# Mutating a minibinder against a blue copper domain

The starting design is a helical minibinder of 85 residues, and how it sits on its target is uncertain: modelling gives it no reliable placement. The target is a blue (type 1) copper domain-containing protein from Actinomycetes, or possibly one domain of it.

Target sequence: MFAAIRSGGRPRLATGFAAAALALAACGGTTTAVMPPAWASDTPVKVVASEFSLALSEKNFRPGTYTFELDNVGAAPHGLSIKGPGVSSTSAVVPGGKSAKLTVTLRKGMYELWCPVGNHRARGMMTTISVK

Starting binder sequence: GLSKKEKKQKRVAKRLFKEMRKEVRKFIKEKGVKVSKKKLEKIYKDVEKLLYEEIYGAVDDEEMNKAYKEGMIRSIKRKLRALAQ

This is the structural model for those sequences.
């Protein structure tokens, strides 16, 4: 009796105009959380930078688009460089307490990540990831 | 002794550390942070030790020196907030 059929009847809250909306909710729920399609968003990866390390929130990577967020929790300025198949990119350098983002599309292969500031790479701010 | 660059490193570091400690003391007072003098001094010394070598490479770079000072202040504030929890 959804009959969203008559608007003149008893109060069927939103039923009259929501009938089309409810038909669009193929799962049959009255309130379905609509998540954006996976193709519309990239995969976030947190990169915690300190003196002198980079720590990634993810260990397993597949081909796809990723946004690396460098969270500088140290005292020195830090940035993030990424190099590998199809990618050679560097984020802004940010002071401690600030963050920078770097969005890249990764392909199968090996990527180097490092801080490009001064000699920080040589001091330990370097890691690699394998995209499988 | 010290080279000209090392003498400048020492002067720049002294200034940056003094300014940083001043701002941190203001933060402690304004936010009512409870931290012992001994713990605070250790926090200062740890950060200052780490950054002293960095200042050598940037003794003539005012933008980088400003970034070091601001970074030290923010890093210490973060540590102090974690202690207050």
């Amino acid at each position: 009796m959804f009959a969203a059929i008559r608007s003149g009847g008893r109060p069927r809250l939103a039923t009259g105009f929501a009938a089309a909306a409810l038909a669009l909710a193929a799962c049959g729920g009255t309130t379905t959380a609509v998540m954006p399609p996976a193709w519309a968003s990239d995969t976030p990866v947190k990169v915690v930078a300190s003196e002198f390390s980079l720590a990634l929130s993810e260990k397993n990577f597949r081909p796809g688009t990723y946004t690396f967020e460098l969270d500088n929790v140290g005292a020195a300025p830090h940035g993030l460089s990424i190099k590998g198949p199809g990618v050679s990119s560097t984020s802004a350098v940010v002071p401690g307490g600030k963050s920078a983002k770097l969005t890249v599309t990764l392909r199968k292969g090996m990527y180097e990540l490092w801080c490009p500031v001064g000699n920080h790479r040589a001091r330990g701010m370097m890691t690699t990831i394998s995209v499988k | 002794g010290l080279s000209k660059k090392e003498k400048k490193q020492k002067r720049v570091a002294k200034r940056l550390f003094k300014e940083m400690r001043k701002e941190v003391r203001k933060f402690i007072k304004e936010k009512g942070v409870k931290v012992s003098k001994k713990k605070l001094e250790k926090i200062y010394k740890d950060v200052e030790k780490l950054l002293y070598e960095e200042i050598y490479g940037a003794v003539d770079d005012e933008e980088m020196n400003k970034a070091y000072k601001e970074g030290m202040i923010r890093s210490i504030k973060r540590k102090l907030r974690a202690l207050a929890q």

Every structure and effect reported here rests on a computed assessment of the interface, not on measurement. Each variant is made from, and compared with, the best design so far, called the working design. All mutations are in the binder.

## 1. L51->Y

Does L51->Y impair binding to the target? Yes, predicted binding is impaired. A leucine in helix 2 becomes a larger aromatic residue, but neither version can be placed reliably, so contacts cannot explain the loss.

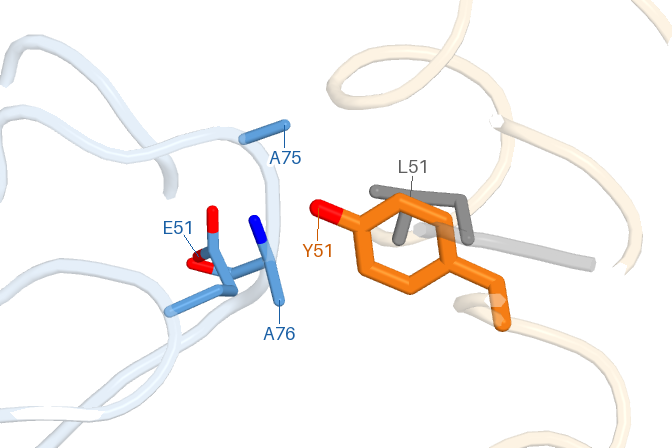
L51->Y with target E51, A75 and A76; in the close-ups, the old side chain is gray, the new one orange and target residues blue. The close-ups each come from a single predicted structure, whose polar contacts are dashed; the discussion ignores those that don't recur across predictions.

## 2. M72->G

After M72->G, does binding go down? Yes, it is predicted to fall. Glycine removes a hydrophobic side chain from helix 3 and tends to loosen helices. Either effect could matter, though the binder's position is uncertain before and after.

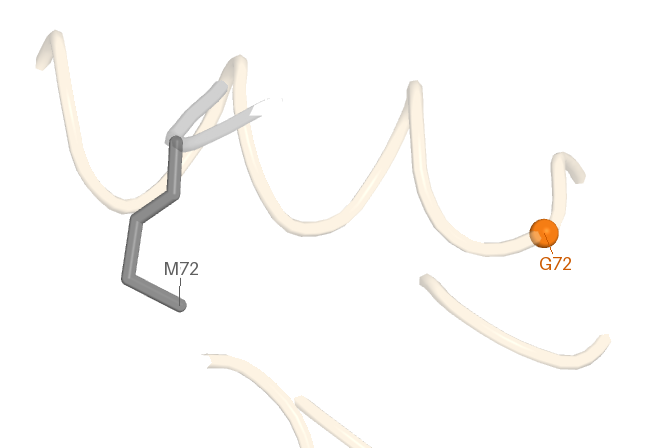
M72->G, with the old binder overlaid on the new pose and no target residue near enough to draw.

## 3. G71->I and S75->Y

Are G71->I and S75->Y together bad news for binding? Yes, the prediction is worse. Both add bulk to helix 3, about one turn apart. With no trustworthy pose and two simultaneous changes, neither can be singled out.

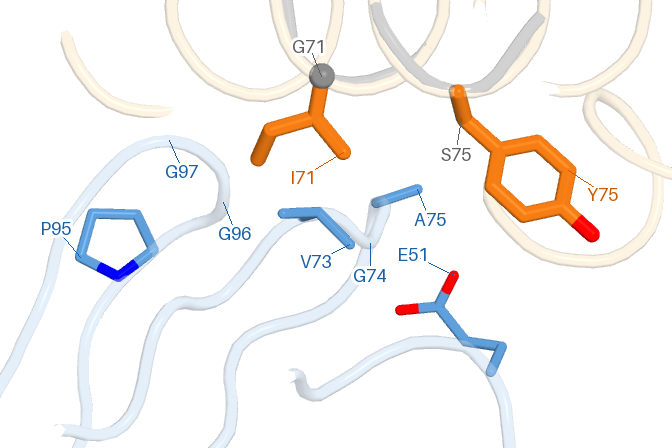
G71->I and S75->Y near target E51, V73 to A75 and P95 to G97, with the old binder overlaid on the new pose.

## 4. E54->F

Is E54->F a favourable change for binding? No, it is modelled as unfavourable. An acidic side chain in helix 2 gives way to a nonpolar ring, and the binder still has no dependable placement from which to read contacts.

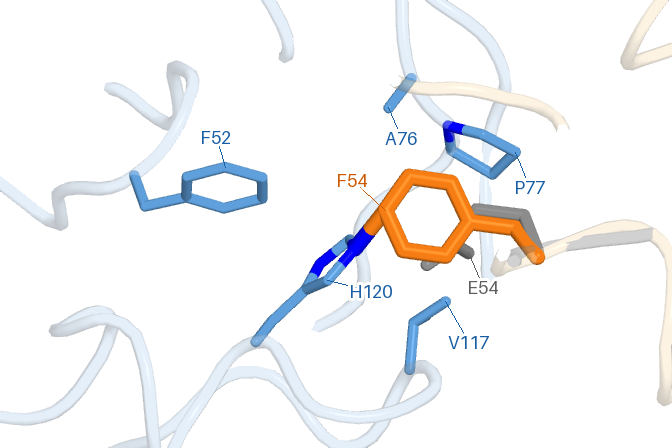
E54->F near target F52, A76, P77, V117 and H120, with the old binder overlaid on the new pose.

## 5. E54->Y

Does E54->Y impair binding? Yes, computed binding is weaker. Tyrosine offers a hydroxyl that phenylalanine lacks, but it too removes the negative charge. This hints that the charge is useful, although the pose remains unresolved. The starting sequence stays the working design.

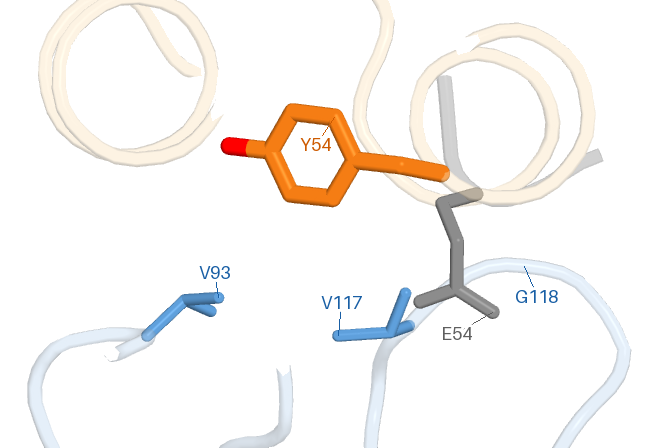
E54->Y near target V93, V117 and G118, with the old binder overlaid on the new pose.

## 6. A84->Q

After A84->Q, does binding go down? No, predicted binding rises sharply, and this variant becomes the working design. Q84 lies near the end of helix 3 and makes no consistent contact with the target, so its contacts do not explain the gain. An indirect effect on the binder's fold or placement is possible.

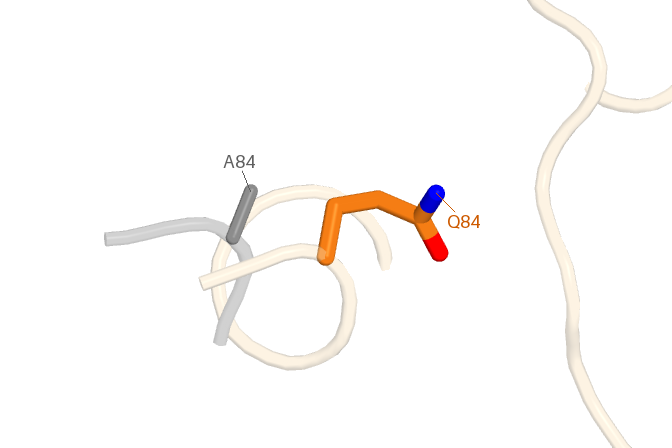
A84->Q, with no target residue near enough to draw.

## 7. E54->I

Is E54->I bad news for binding? Yes, very bad news in the prediction. In the working design, E54 rests against target H120, hydrogen-bonds to it and forms a salt bridge with target R123. Isoleucine can make neither polar interaction, and the variant loses its defined pose. The carboxylate appears important, which also fits the results with phenylalanine and tyrosine.

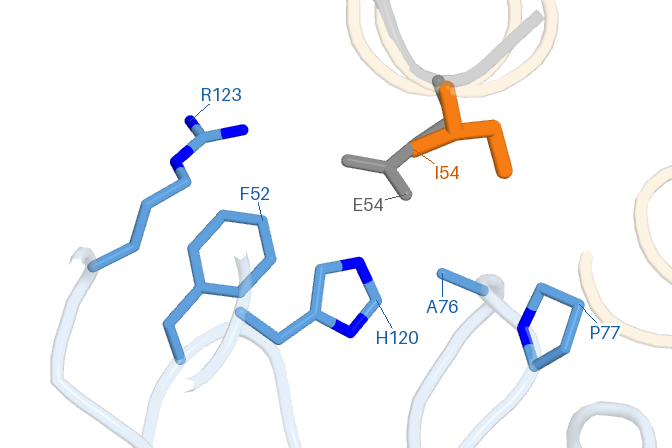
E54->I near target F52, H120 and R123, with the variant overlaid on the earlier design's pose.

## 8. Y44->M and G57->E

Are Y44->M and G57->E together favourable for binding? Yes, they are predicted to be favourable, and both are carried forward. Both lie in helix 2. Position 44 has no lasting target contact in either form, whereas E57 reaches target G118, which the glycine did not. In helix 3, binder Y68 gains contact with target A76, and binder M72 with target A75. The fit seems to tighten broadly, but neither mutation can claim the credit alone.

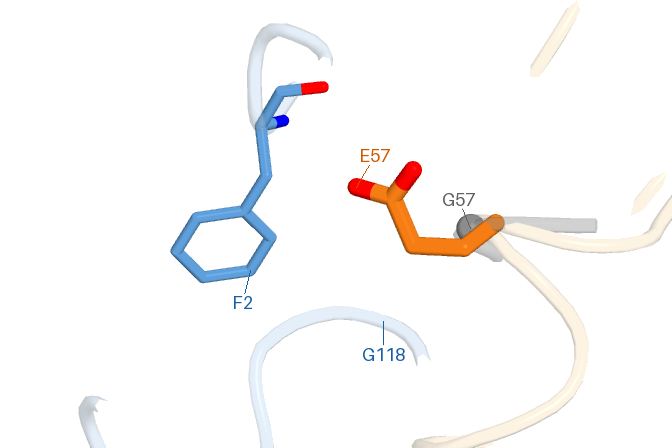
G57->E near target F2 and G118, with the old binder overlaid on the new pose.

## 9. R74->W

Does R74->W impair binding? No, it improves predicted binding and joins the working design. In helix 3, R74 hydrogen-bonds to the backbone of target G96 and lies against target G97 and K98, bringing two positive charges together. W74 instead covers target V73, G96 and G97.

Glycines leave the backbone exposed, which suits a flat ring. That fit and the relief of repulsion probably outweigh the losses, which include binder A67's contact with target P95 and binder R78's hydrogen bond to the backbone of target G74.

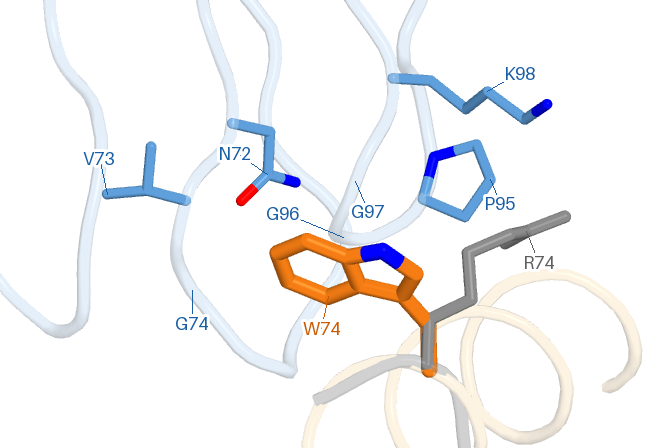
R74->W with target N72 to G74 and P95 to K98.

## 10. E70->R and W74->R

After E70->R and W74->R, does binding go down? Yes, computed binding drops steeply. E70, in helix 3, touches target P95, while R70 finds no steady partner. Restoring R74 gives up the tryptophan's packing and again puts a positive charge beside target K98. The reversal undoes a predicted gain, and R70 may add to the damage, though it is not tested alone.

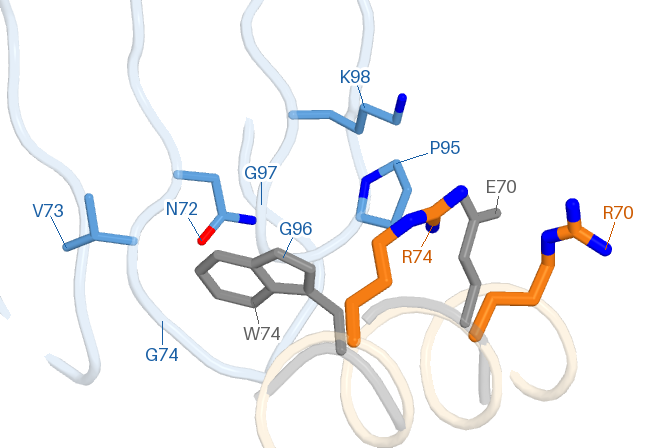
E70->R and W74->R with target N72 to G74 and P95 to K98.

## 11. L50->R

Is L50->R bad news for binding? Yes, modelled binding is weaker. L50, in helix 2, leans against target E51, and arginine turns that contact into a salt bridge. However, binder E54 loses its packing with target F52 and H120, and binder M72 loses its backbone hydrogen bond with target A75. The new charge pair seems to come at the expense of the surrounding fit.

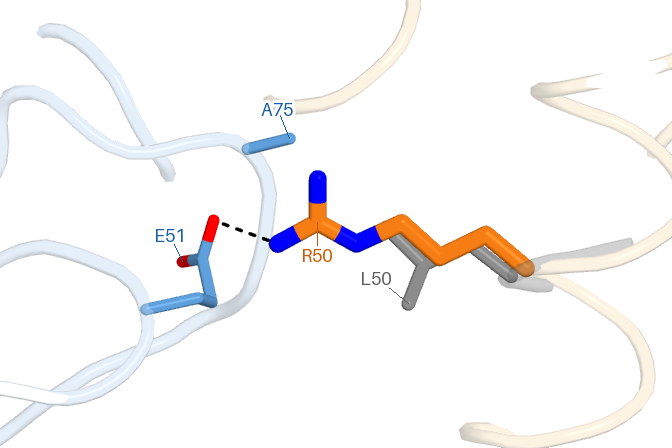
L50->R near target E51 and A75, with the old binder overlaid on the new pose.

## 12. L50->V and M64->R

Are L50->V and M64->R together favourable for binding? No, they are predicted to be strongly unfavourable. V50 still meets target E51, but in helix 3, R64 gives up methionine's hold on target P77 and V93. Binder L51 gains contact with target A75 and A76, while binder E54, E57 and A67 part from target F52, G118 and P77, respectively. A charge facing a nonpolar patch is a plausible cause, but the valine may contribute too.

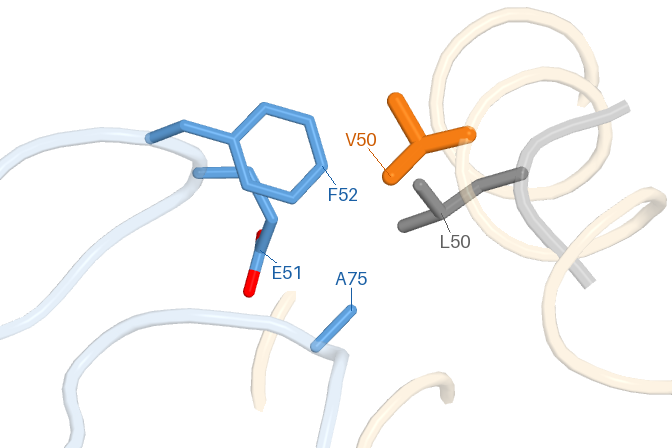
L50->V with target E51, F52 and A75.

## 13. E57->L and W74->K

Do E57->L and W74->K impair binding? Yes, predicted binding is severely impaired. Beforehand, E57 contacts target G118 and W74 covers target V73, G96 and G97; afterwards, the binder cannot be placed with confidence. Lysine may revive the repulsion with target K98, although its effect cannot be separated from the leucine's.

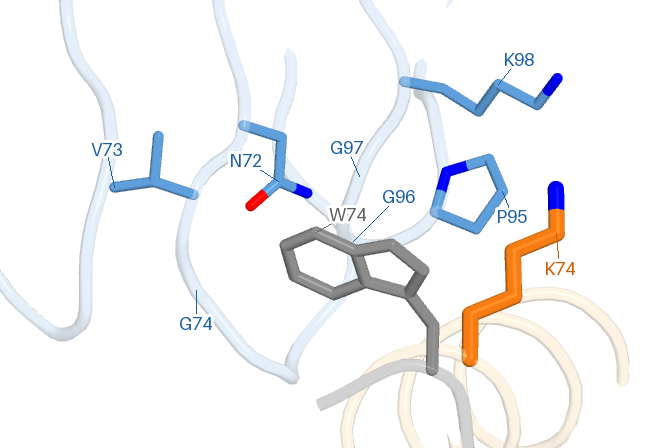
W74->K with target N72 to G74 and P95 to K98.

## 14. E53->V

After E53->V, does binding go down? No, it stays about level in the prediction, and the working design keeps E53. This helix 2 glutamate forms a salt bridge with target R123, which valine only grazes. The bridge appears dispensable, perhaps because binder E54 also pairs with that arginine.

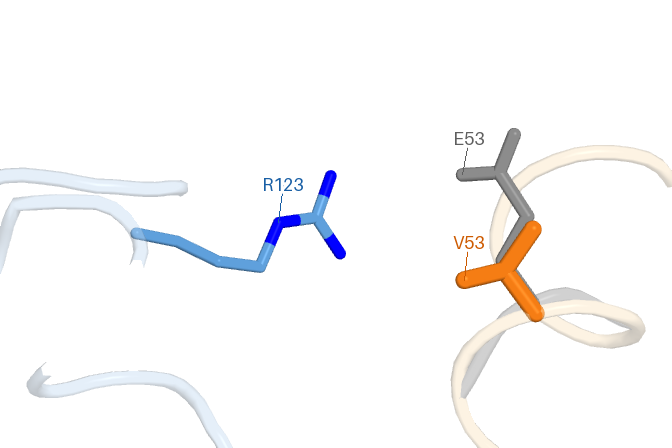
E53->V near target R123, with the old binder overlaid on the new pose.

## 15. A67->S

Is A67->S bad news for binding? No, the computed effect is neither good nor bad, and the mutation is not kept. Alanine and serine both sit against target P77 from helix 3. Serine is probably small enough to preserve the fit, with no evident benefit from its hydroxyl.

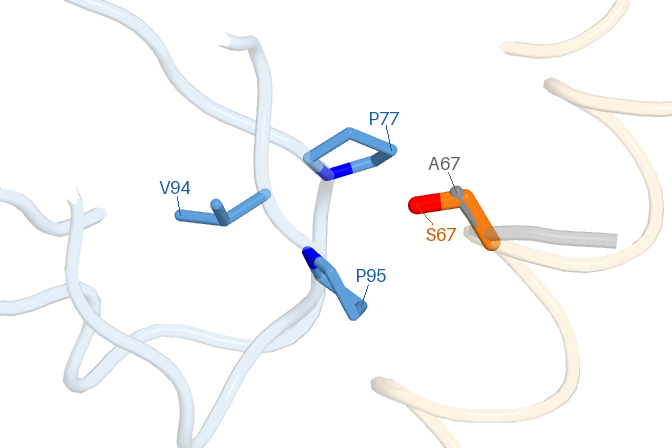
A67->S with target P77, V94 and P95.

## 16. L50->N

Is L50->N a favourable change for binding? No, it is modelled as highly unfavourable. Asparagine loses the leucine's contact with target E51 and only brushes target R123. Binder L51 gains target A76, but binder E57 leaves target G118, and binder M72 loses both its packing and its backbone hydrogen bond with target A75. Taken with the arginine result, this suggests that leucine's nonpolar bulk helps seat both helices.

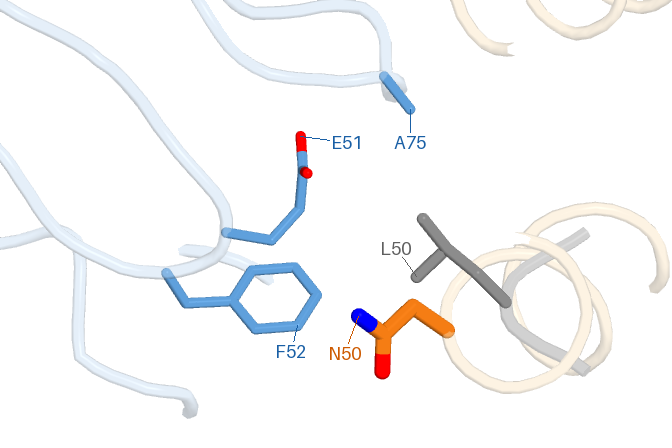
L50->N with target E51, F52 and A75.

## 17. E70->D

Does E70->D impair binding? No, predicted binding is left essentially intact, and the working design is unchanged. The shorter aspartate no longer reaches target P95, and binder E57 loses target G118, so neither contact seems essential. Aspartate does keep the negative charge, which may suit the neighbourhood of target K98.

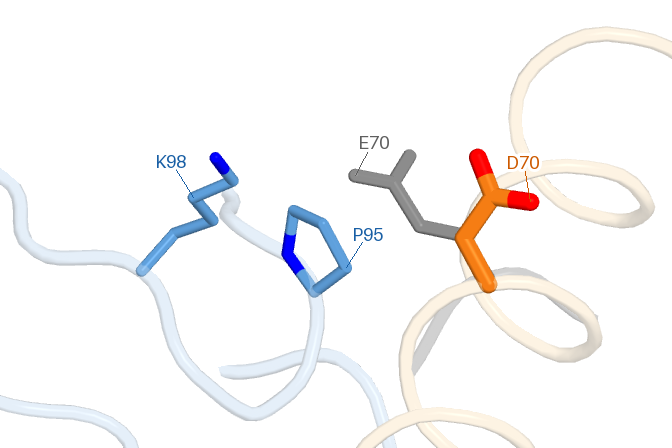
E70->D with target P95 and K98.

## 18. G71->W

After G71->W, does binding go down? Yes, it is expected to fall a long way. G71, in helix 3, lightly touches target G74, A75, P95 and G96, whereas the tryptophan variant has no reliable pose. The helix probably passes too close to these loops to admit a large side chain, a reading consistent with the earlier variant carrying I71.

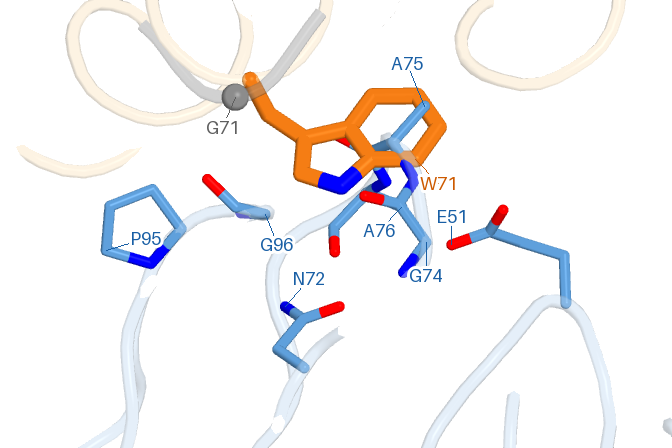
G71->W near target G74, A75, P95 and G96, with the variant overlaid on the earlier design's pose.

## The resulting design and what the target wants

The best design overall is variant 9, which carries Y44->M, G57->E, R74->W and A84->Q. Its predicted binding is far better than the starting design's, and its interface is modelled with confidence.

Final binder sequence: GLSKKEKKQKRVAKRLFKEMRKEVRKFIKEKGVKVSKKKLEKIMKDVEKLLYEEIYEAVDDEEMNKAYKEGMIWSIKRKLRALQQ

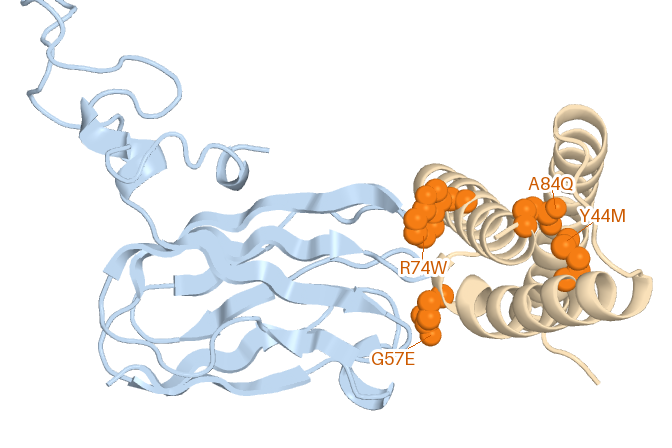
The whole final complex, with the target pale blue, the binder pale orange and side chains that differ from the start as orange spheres.

On binder helix 2, the predictions favour glutamate at 54, where it engages target F52, H120 and R123, and leucine at 50, against target E51. Binder E53's salt bridge and binder E57's contact appear less important.

On binder helix 3, they favour mostly nonpolar side chains fitted closely to the target's loops. Binder M64 meets target P77 and V93, binder Y68 meets target A76 and P77, and binder W74 lies over target V73, G96 and G97. Binder M72 and S75 flank target A75, with M72 adding a backbone hydrogen bond, while binder R78 bonds to the backbone of target V73. Binder position 71 is best left as glycine, 67 accepts alanine or serine, and 70 accepts either acid. Away from these contacts, the predictions favour binder Q84 for reasons that remain unclear.

The predictions argue against replacing the acid at binder 54 with hydrophobic or aromatic residues, putting polar residues at 50, or adding bulk at 71. They also disfavour positive charge at binder 74, beside target K98, and possibly at binder 64 and 70, where the evidence comes only from paired mutations.